# Redesigning a minibinder against 8-oxo-dGTP diphosphatase

The target was 8-oxo-dGTP diphosphatase from Desulfovibrionaceae.

Target sequence: MRVVPVVAGILWRGDRFLAVCRPEGKPRAGAWEFPGGKVEPGETPEEALARELGEELGVRPLTASLWREVRHDYPELSVALRFYHVTRFEGEPFPHEGHGLAWMTRTEALALPFLEADLELVADLPDRP

Starting binder sequence: MSELARAMISMFEEYEEKLEERNPEFVEKLRKILDESEDGDEATDYFLDYLVVEPFDVAFLIP

The two are predicted to dock like this:
């Protein structure tokens, strides 16, 4: 059985975290989510997180800690998601891949059209990291 | 073609009709990507993204 690891980062600035809005051409365009992507061969999850945040937002994570793991098992492969709190980073987020960006509180996020798969995570977020 | 791409294409081909029933727009886009690319990498990324973001659409795949 093949396992495909995926990482996502929850960037914090005070009591607000950064969410991104999926651009045209992706499944669920217009839905909100956390930035991230697939771990490539030869990468650790932390290396993949840094690469994806760099590519999508132009930021480099300095302090990241694993918060949640989610796994989906399909007939020929599994998807293993790791969500990290990123409490220190360099750079100012910019939508290099065309995502909408917003800094928000948990309460604000609960009023937005987040991916259904992410809603439990949003509800479980702390008020601060 | 990578092992991941082979697995993704195989799964799409086996379950295409049920996937189309749940999300015809996704299937239409995936078919187009497959038609336009020989190595399967772009199609694999698109389908993998779908599996991550739409687990409810594909819940029938989970044993």
């Amino acid at each position: 059985m093949r396992v495909v690891p995926v990482v996502a980062g929850i960037l914090w600035r005070g009591d607000r975290f950064l969410a991104v809005c999926r651009p045209e051409g992706k499944p669920r365009a217009g839905a909100w989510e956390f930035p991230g992507g697939k771990v490539e061969p030869g990468e650790t999850p932390e290396e993949a997180l840094a690469r994806e945040l760099g590519e999508e937002l132009g930021v480099r994570p300095l302090t990241a800690s694993l918060w949640r793991e989610v796994r989906h098992d399909y007939p020929e492969l599994s998807v293993a998601l790791r969500f990290y709190h990123v409490t220190r980073f360099e750079g100012e987020p910019f939508p290099h891949e065309g995502h909408g960006l917003a800094w928000m509180t948990r309460t604000e996020a609960l009023a937005l059209p987040f991916l259904e798969a992410d809603l439990e995570l949003v509800a479980d977020l702390p008020d601060r990291p | 073609m990578s092992e991941l791409a082979r697995a993704m294409i195989s799964m799409f081909e086996e379950y295409e009709e049920k996937l189309e029933e749940r999300n015809p727009e996704f299937v239409e886009k995936l078919r187009k990507i497959l038609d336009e690319s020989e190595d399967g990498d772009e199609a694999t990324d698109y389908f993998l993204d779908y599996l991550v973001v739409e687990p409810f659409d594909v819940a029938f795949l989970i044993p």

All structures and effects on binding described here were predicted by a computer model, and none was measured in a laboratory.

## The binder's helices and the target's loops

The first candidate carried Phe56→Tyr in binder helix 4 and ranked about the same as the starting design. Both rings lay against the target's Glu116, and tyrosine, with its extra hydroxyl, added a hydrogen bond to target Glu120. Such a bond may gain little when water could satisfy both partners. The starting design remained the template, the best design so far and the basis for the next change.

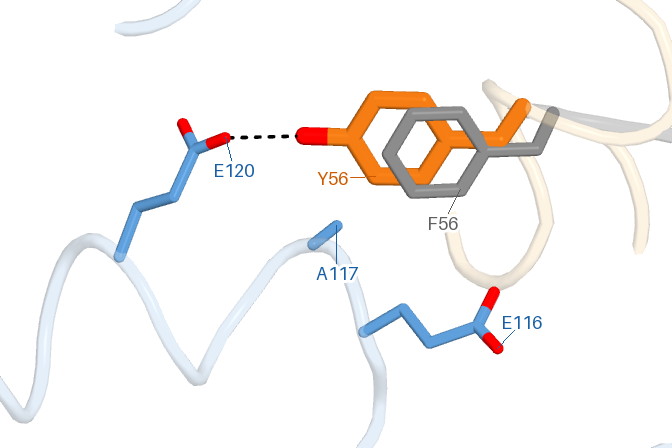
Phe56→Tyr near target Glu116, Ala117 and Glu120, with the old side chain gray, the new one orange and target residues blue. The close-ups each come from a single predicted structure, whose polar contacts are dashed; a bond that most other predictions lack is treated as absent in the text.

Met11→Leu, in helix 1, left the ranking essentially unchanged and was not kept. Methionine had touched the target's Tyr74, whereas the shorter, branched leucine met neighboring Pro75. Elsewhere, binder Leu48 gained contact with target Val79, while binder Tyr50 and Pro55 parted from target Pro27 and His72, respectively. These gains and losses may have roughly cancelled.

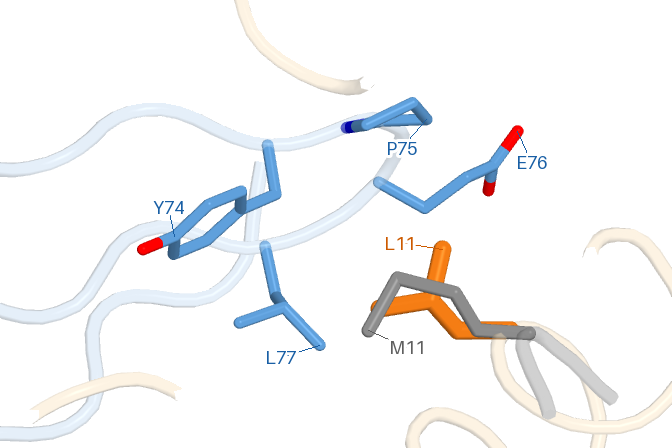
Met11→Leu beside target Tyr74, Pro75, Glu76 and Leu77.

The next candidate combined Tyr46→Gln in helix 3 with Leu61→Tyr in helix 4, and it ranked worse. In the template, Tyr46 rested on target Pro27, and Leu61 on target Tyr74 and Pro75. The candidate could not be placed reliably and was dropped. Losing an aromatic ring against proline could have hurt, as could crowding at position 61, but the two effects were not separated.

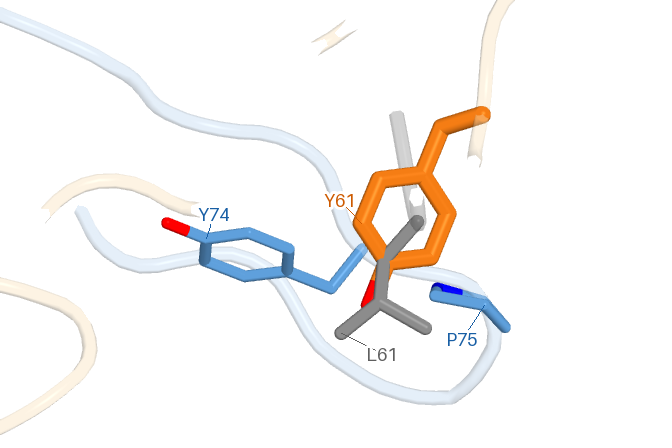
Leu61→Tyr, laid onto the template's pose, with target Tyr74 and Pro75.

With Glu3→Asp in helix 1 and Asp49→Trp in helix 3, the binder was predicted to bind worse, so the template stood. Its Glu3 only grazed target Arg2, but Asp49 formed a salt bridge with target Arg22 and touched Pro27. Tryptophan is bulky and cannot supply that negative charge, which made it the likelier culprit, although a paired change with no dependable pose could not establish this.

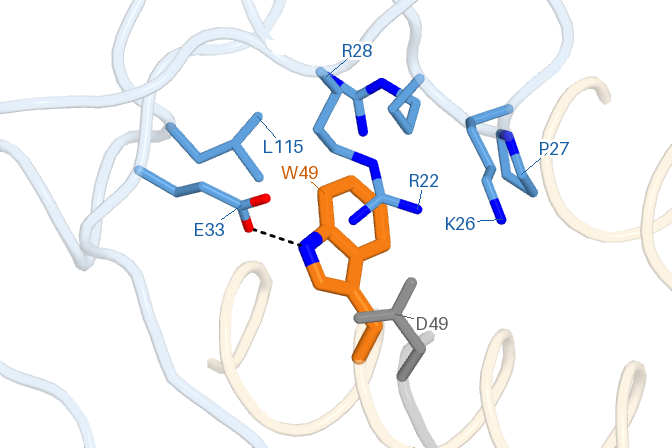
Asp49→Trp among target Arg22, Lys26, Pro27, Arg28, Glu33 and Leu115.

Leu61→Met, in helix 4, improved the modelled interface. Leucine had contacted target Tyr74 and Pro75, and methionine kept only Pro75. The gains lay elsewhere: binder Glu3 formed a salt bridge with target Arg2, and binder Met11 and Val52 reached target Leu77 and Val79, respectively. A flexible, unbranched side chain may have let the whole binder settle more comfortably. This candidate became the template.

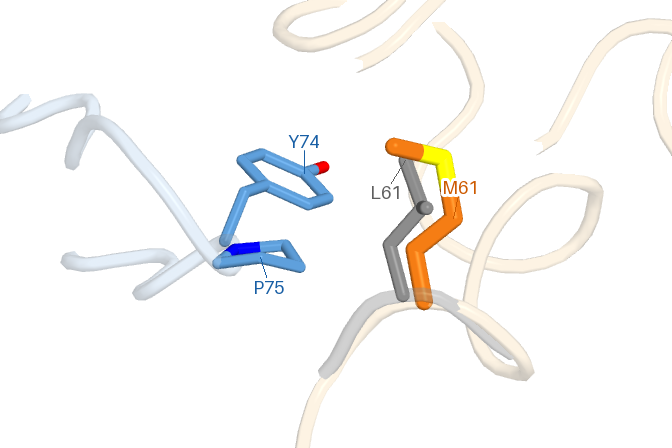
Leu61→Met next to target Tyr74 and Pro75.

## Position 51, the binder's loops and helix 2

Leu51→Trp, in helix 3, ranked far worse and was discarded. Leucine had lain against the target's Tyr74 while its backbone made a hydrogen bond to the same residue. No trustworthy pose emerged with tryptophan. One plausible reading was that the large indole ring did not fit where the backbone approached so closely, putting both interactions at risk.

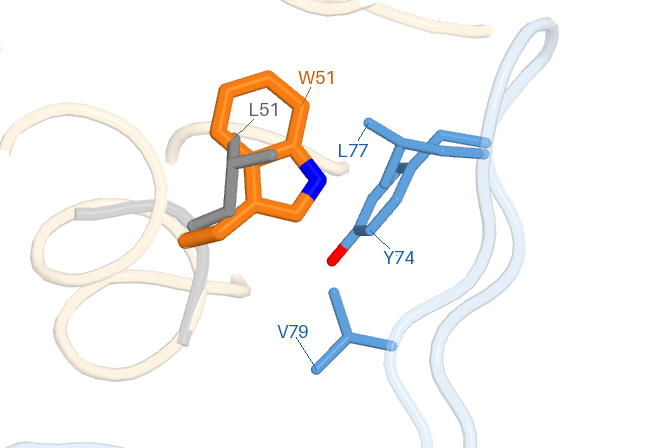
Leu51→Trp with target Tyr74, Leu77 and Val79.

Together, Ala7→Val in helix 1 and Glu54→His in the loop after helix 3 were predicted to destabilize the complex. Binder Ala7 had only brushed target Glu76 and Leu77. Binder Glu54 had lain along target Arg28 and formed a salt bridge with it, though close to the like-charged target Glu116. The candidate's placement was uncertain, so neither the added bulk nor the lost charge could be singled out. Neither change was kept.

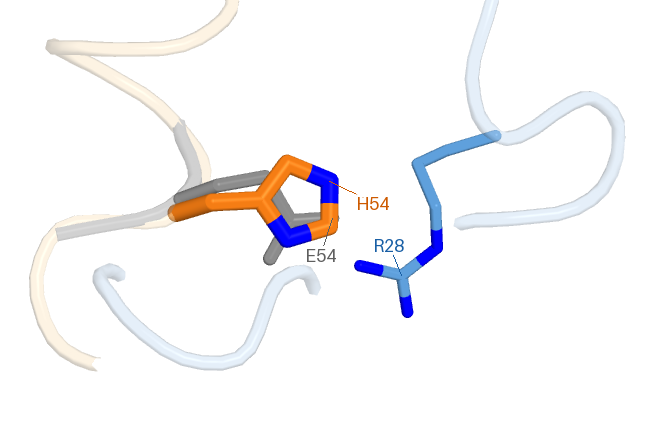
Glu54→His beside target Arg28.

A candidate with Met11→Val and Glu54→Tyr was predicted to bind far worse and was set aside. The template's Met11 reached target Glu76 and Leu77. Valine is shorter and less favorable in a helix, while tyrosine put a large neutral ring at the position facing target Arg28. Either could have contributed, and there was no reliable pose to help decide.

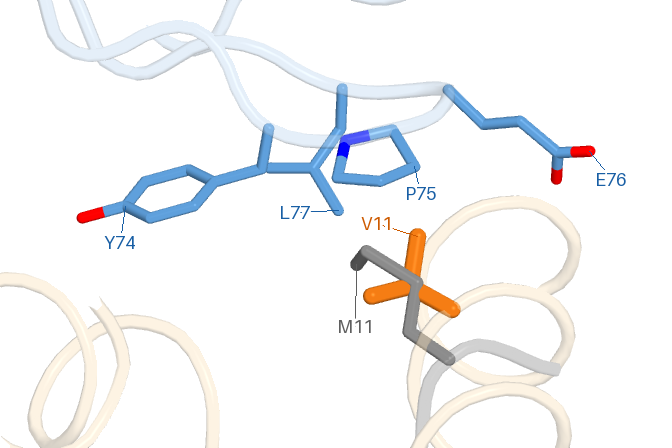
Met11→Val near target Tyr74, Pro75, Glu76 and Leu77.

Pro63→Val, at the binder's C-terminus, made no appreciable difference to the ranking. Proline had scarcely met target Asp73. Valine, which has the backbone NH that proline lacks, formed a backbone-to-backbone hydrogen bond with it and nestled against target Asp73, Tyr74 and Pro75. Binder Met8 gained target Leu77, and binder Met61 shifted from Pro75 to Tyr74. However, binder Leu48 and Val52 lost target Leu77 and Val79, respectively, perhaps offsetting the gains. The template kept its proline.

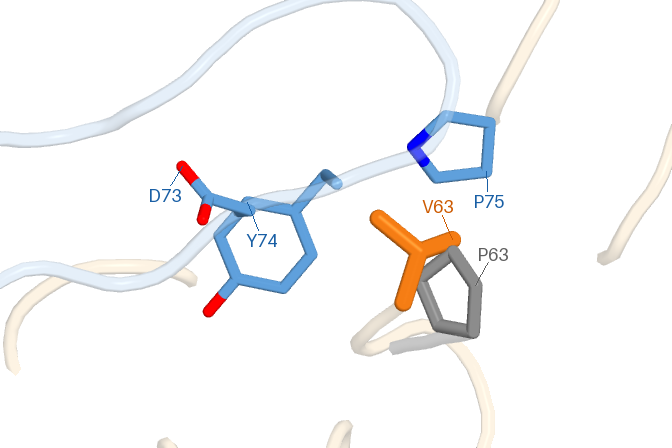
Pro63→Val alongside target Asp73, Tyr74 and Pro75.

Lys29→Val, in helix 2, ranked far worse and was rejected. The lysine had made only glancing contact with target Gly25, and the candidate had no dependable pose, so the contacts did not explain the result. Valine branches close to the backbone and might have disturbed the binder's own helix.

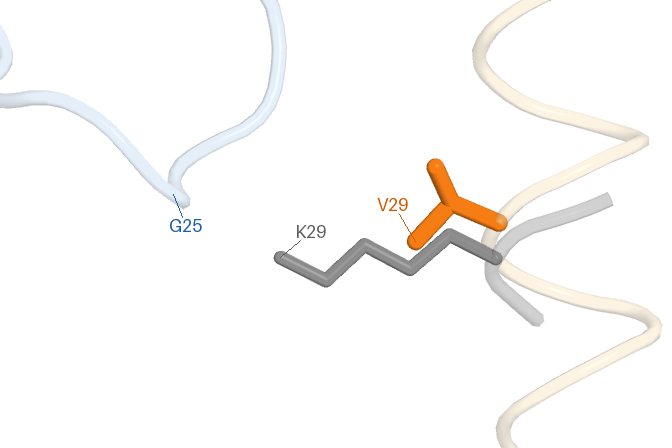
Lys29→Val near target Gly25.

## Helix 3 and the target's strands

Val52→Ile, in helix 3, was predicted to stabilize the complex. Valine had touched target Val79 and Leu81, whereas isoleucine spanned Val6 and Val79. Its extra carbon probably suited this hydrophobic strand surface while preserving the branched shape. Binder Ala7, Met8 and Val53 also gained contact with target Glu76, Leu77 and Arg22, respectively, although binder Leu4 lost target Val4 and binder Leu48 lost target Leu77. Ile52 was carried forward.

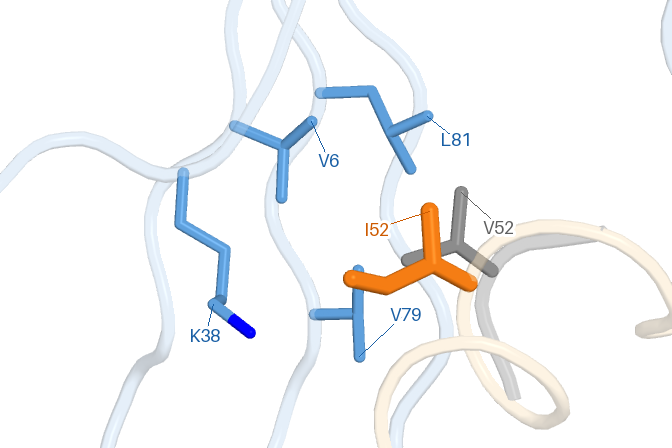
Val52→Ile among target Val6, Lys38, Val79 and Leu81.

The modelled interface deteriorated sharply with Leu48→His, a turn earlier in the same helix. Leucine had sat against target Val4 and Lys38, and the histidine candidate could not be positioned with confidence. Lysine has a long hydrocarbon stem beneath its charge, so this patch probably suited an aliphatic side chain more than a polar ring. Leu48 stayed.

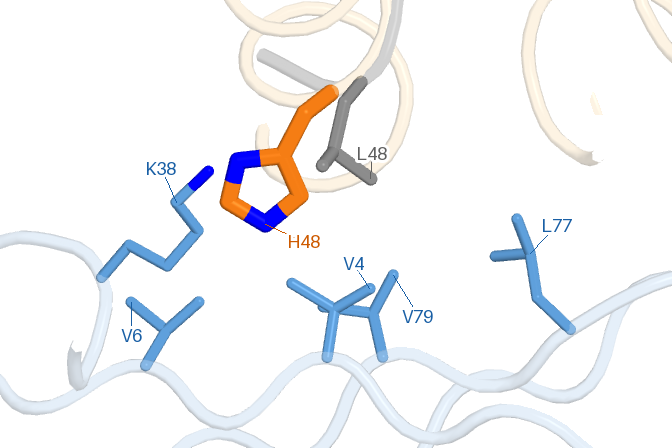
Leu48→His with target Val4, Val6, Lys38, Leu77 and Val79.

Pairing Leu4→Val in helix 1 with Leu51→Met gave a candidate that ranked worse and was not adopted. Binder residue 4 moved from target Arg2 to the target's own Val4. Binder Met51 still touched target Tyr74, but the backbone hydrogen bond was gone. Among other shifts, binder Val53, Pro55 and Phe56 lost target Arg22, His72 and Ala117, respectively, and binder Glu14 approached the like-charged target Glu76. This suggested a less favorable seating, for which either change could have been responsible.

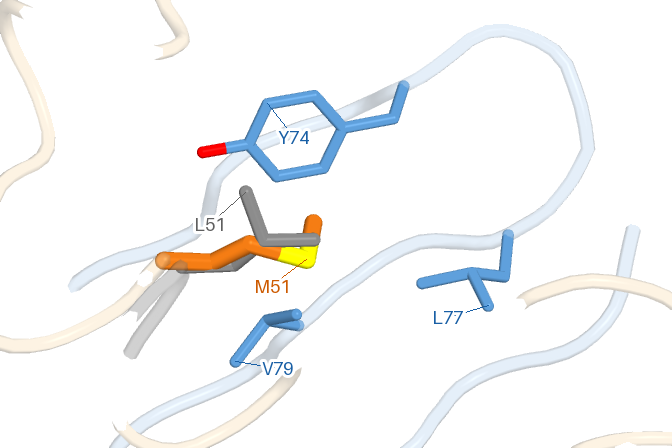
Leu51→Met beside target Tyr74, Leu77 and Val79.

## Helix 4 and the surrounding interface

With Asp57→Gln in helix 4, the binder was predicted to bind worse. Aspartate had formed a salt bridge with target Arg28, whereas neutral glutamine found no consistent partner. Binder Ile62 also lost contact with target Tyr74. The negative charge appeared to help hold this end of the binder in place, and the template retained it.

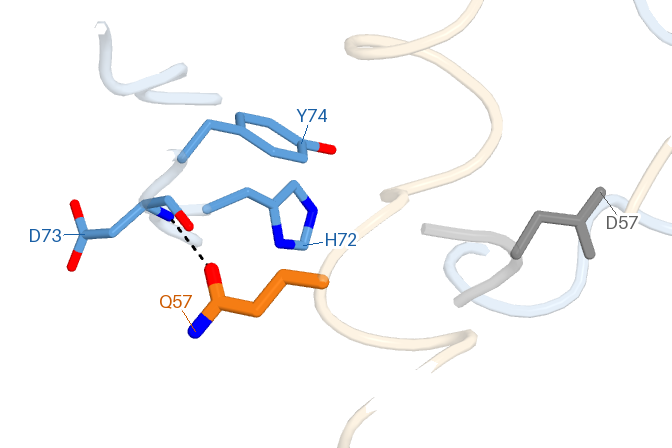
Asp57→Gln, with the old binder laid onto the new pose, and target His72, Asp73 and Tyr74.

Glu54→Thr in the loop and Phe56→Tyr in helix 4 together ranked better, giving a new template. Threonine gave up the salt bridge to target Arg28 but stayed against that residue. Tyrosine kept the ring's contacts with target Glu116 and Ala117, and both touched and hydrogen-bonded to Glu120. Binder Tyr46 also gained target Lys26, and binder Met61 gained target Tyr74. Tyr56 alone had made no difference in the starting design, so the benefit may have come from Thr54, the combination or the altered template.

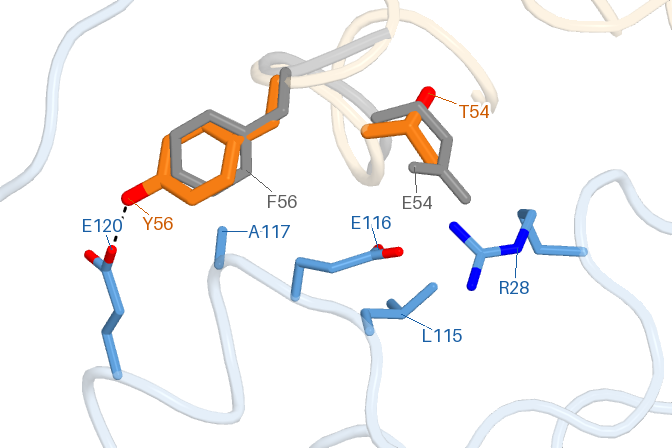
Phe56→Tyr and Glu54→Thr with target Arg28, Leu115, Glu116, Ala117 and Glu120.

Lys29→Glu in helix 2 and Leu51→Ala in helix 3 were predicted to destabilize the complex greatly, and both were dropped. Binder residue 29 lost its faint contact with target Gly25. Ala51 kept the backbone hydrogen bond to target Tyr74 but lost the packing that leucine had provided. Binder Ile52 also left target Lys38, and binder Asp57 lost its bridge to target Arg28. A gap beside Tyr74 was a plausible cause, but position 29 had already proved sensitive on its own.

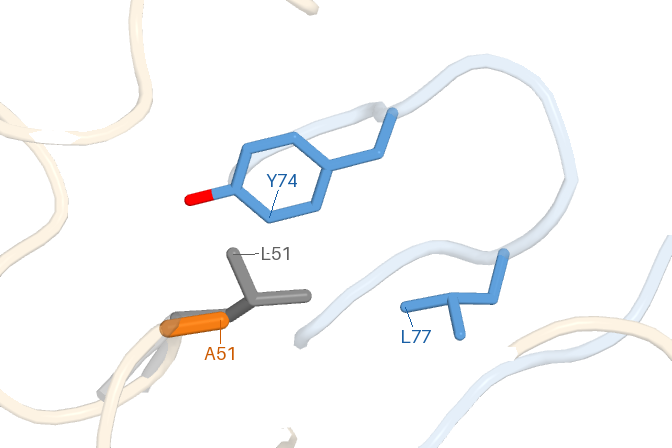
Leu51→Ala near target Tyr74 and Leu77.

The candidate carrying Glu42→Ala in helix 3 and Pro63→Val at the C-terminus was predicted to bind better and became the template. Neither residue at position 42 had a lasting contact with the target. Valine again replaced proline's marginal contact with a backbone hydrogen bond to target Asp73 and packing against Asp73, Tyr74 and Pro75, this time without losses elsewhere. That may explain the gain, but Ala42 was never tested alone and could have acted through helix stability or overall charge.

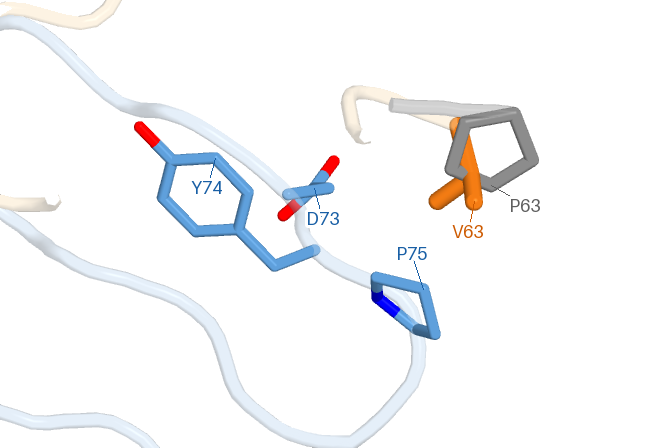
Pro63→Val against target Asp73, Tyr74 and Pro75.

Under Glu14→Arg in helix 1 and Asp57→Glu in helix 4, the modelled interface deteriorated. Binder Glu14 had lacked a steady partner, whereas arginine formed a salt bridge with target Glu76. Glu57 preserved the bridge to target Arg28 and no longer lay near target Glu116. Despite these attractive charge pairings, binder Phe26, Ile52 and Tyr56 lost their packing against target Pro27, Lys38 and Glu120, respectively. The template was left as it was.

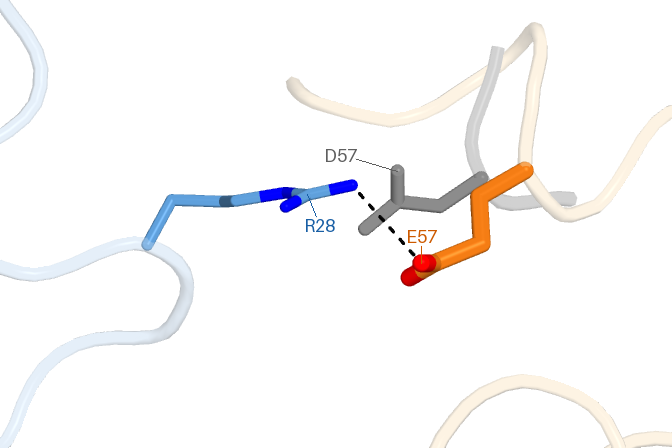
Asp57→Glu, from the paired change, beside target Arg28.

Asp57→Glu alone ranked level with the template and was not taken up. The longer side chain kept the salt bridge to target Arg28 and avoided target Glu116, to no clear benefit. Taken with the glutamine result, this suggested that charge mattered more than length at position 57. It also pointed to Arg14, alone or in combination, as the liability in the preceding candidate.

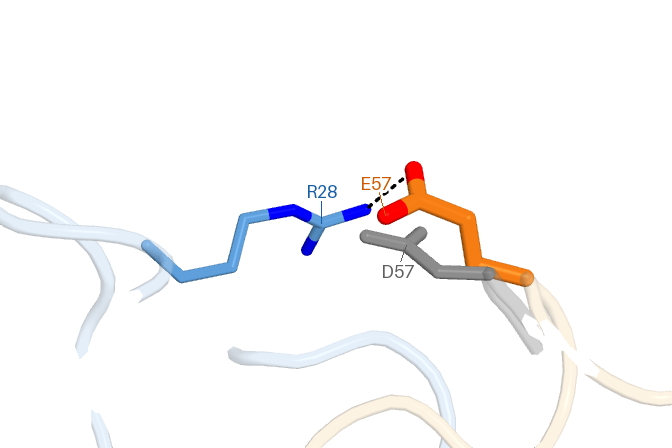
Asp57→Glu, as a single change, beside target Arg28.

## The interface as a whole

The best design overall was the candidate that introduced Glu42→Ala and Pro63→Val, having inherited Leu61→Met, Val52→Ile, Glu54→Thr and Phe56→Tyr. It ranked far better than the starting design, and its interface was predicted with confidence.

Final binder sequence: MSELARAMISMFEEYEEKLEERNPEFVEKLRKILDESEDGDAATDYFLDYLIVTPYDVAFMIV

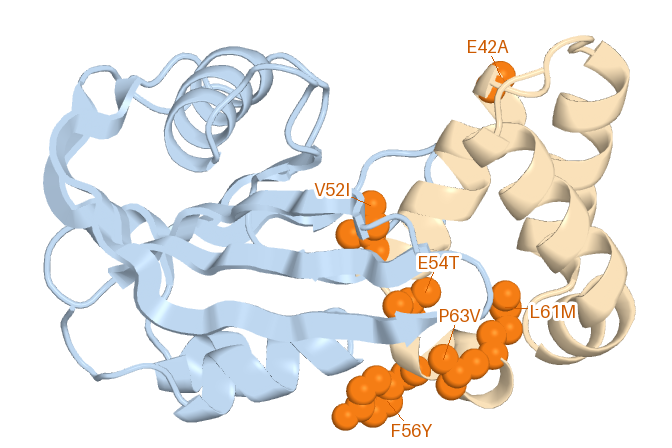
The final complex, with the target pale blue, the binder pale orange and side chains that differ from the start as orange spheres.

The predictions favored medium-sized aliphatic side chains along binder helix 3: Leu48 against target Val4, Lys38 and Leu77, Leu51 against target Tyr74, and Ile52 against target Val6, Lys38 and Val79. Binder Val58, Met61, Ile62 and Val63 also gathered around Tyr74. Flexible methionine was preferred to leucine at position 61, and Val63 supplied a backbone hydrogen bond to target Asp73.

Around this hydrophobic center, the favored design met the target's positive charges with acids, pairing binder Glu3, Asp45, Asp49 and Asp57 with target Arg2, Lys38, Arg22 and Arg28, respectively. Only position 57 was tested alone, and either acid served there. Binder Phe26, Tyr46 and Tyr50 set aromatic rings against target Pro27. Binder Thr54 and Tyr56, favored as a pair, offered hydrogen bonds to target Arg28 and Glu120.

The predictions argued against histidine at binder position 48, tryptophan at 51, loss of the charge at 57 and valine at 29, even though that position hardly met the target. Every candidate that replaced Leu51 ranked lower, and bulky rings at 49, 54 or 61 were suspect, though tried only in paired changes. Above all, the predictions favored a snug hydrophobic fit around target Tyr74 and the neighboring strands, and a new hydrogen bond or salt bridge did not by itself ensure a better rank.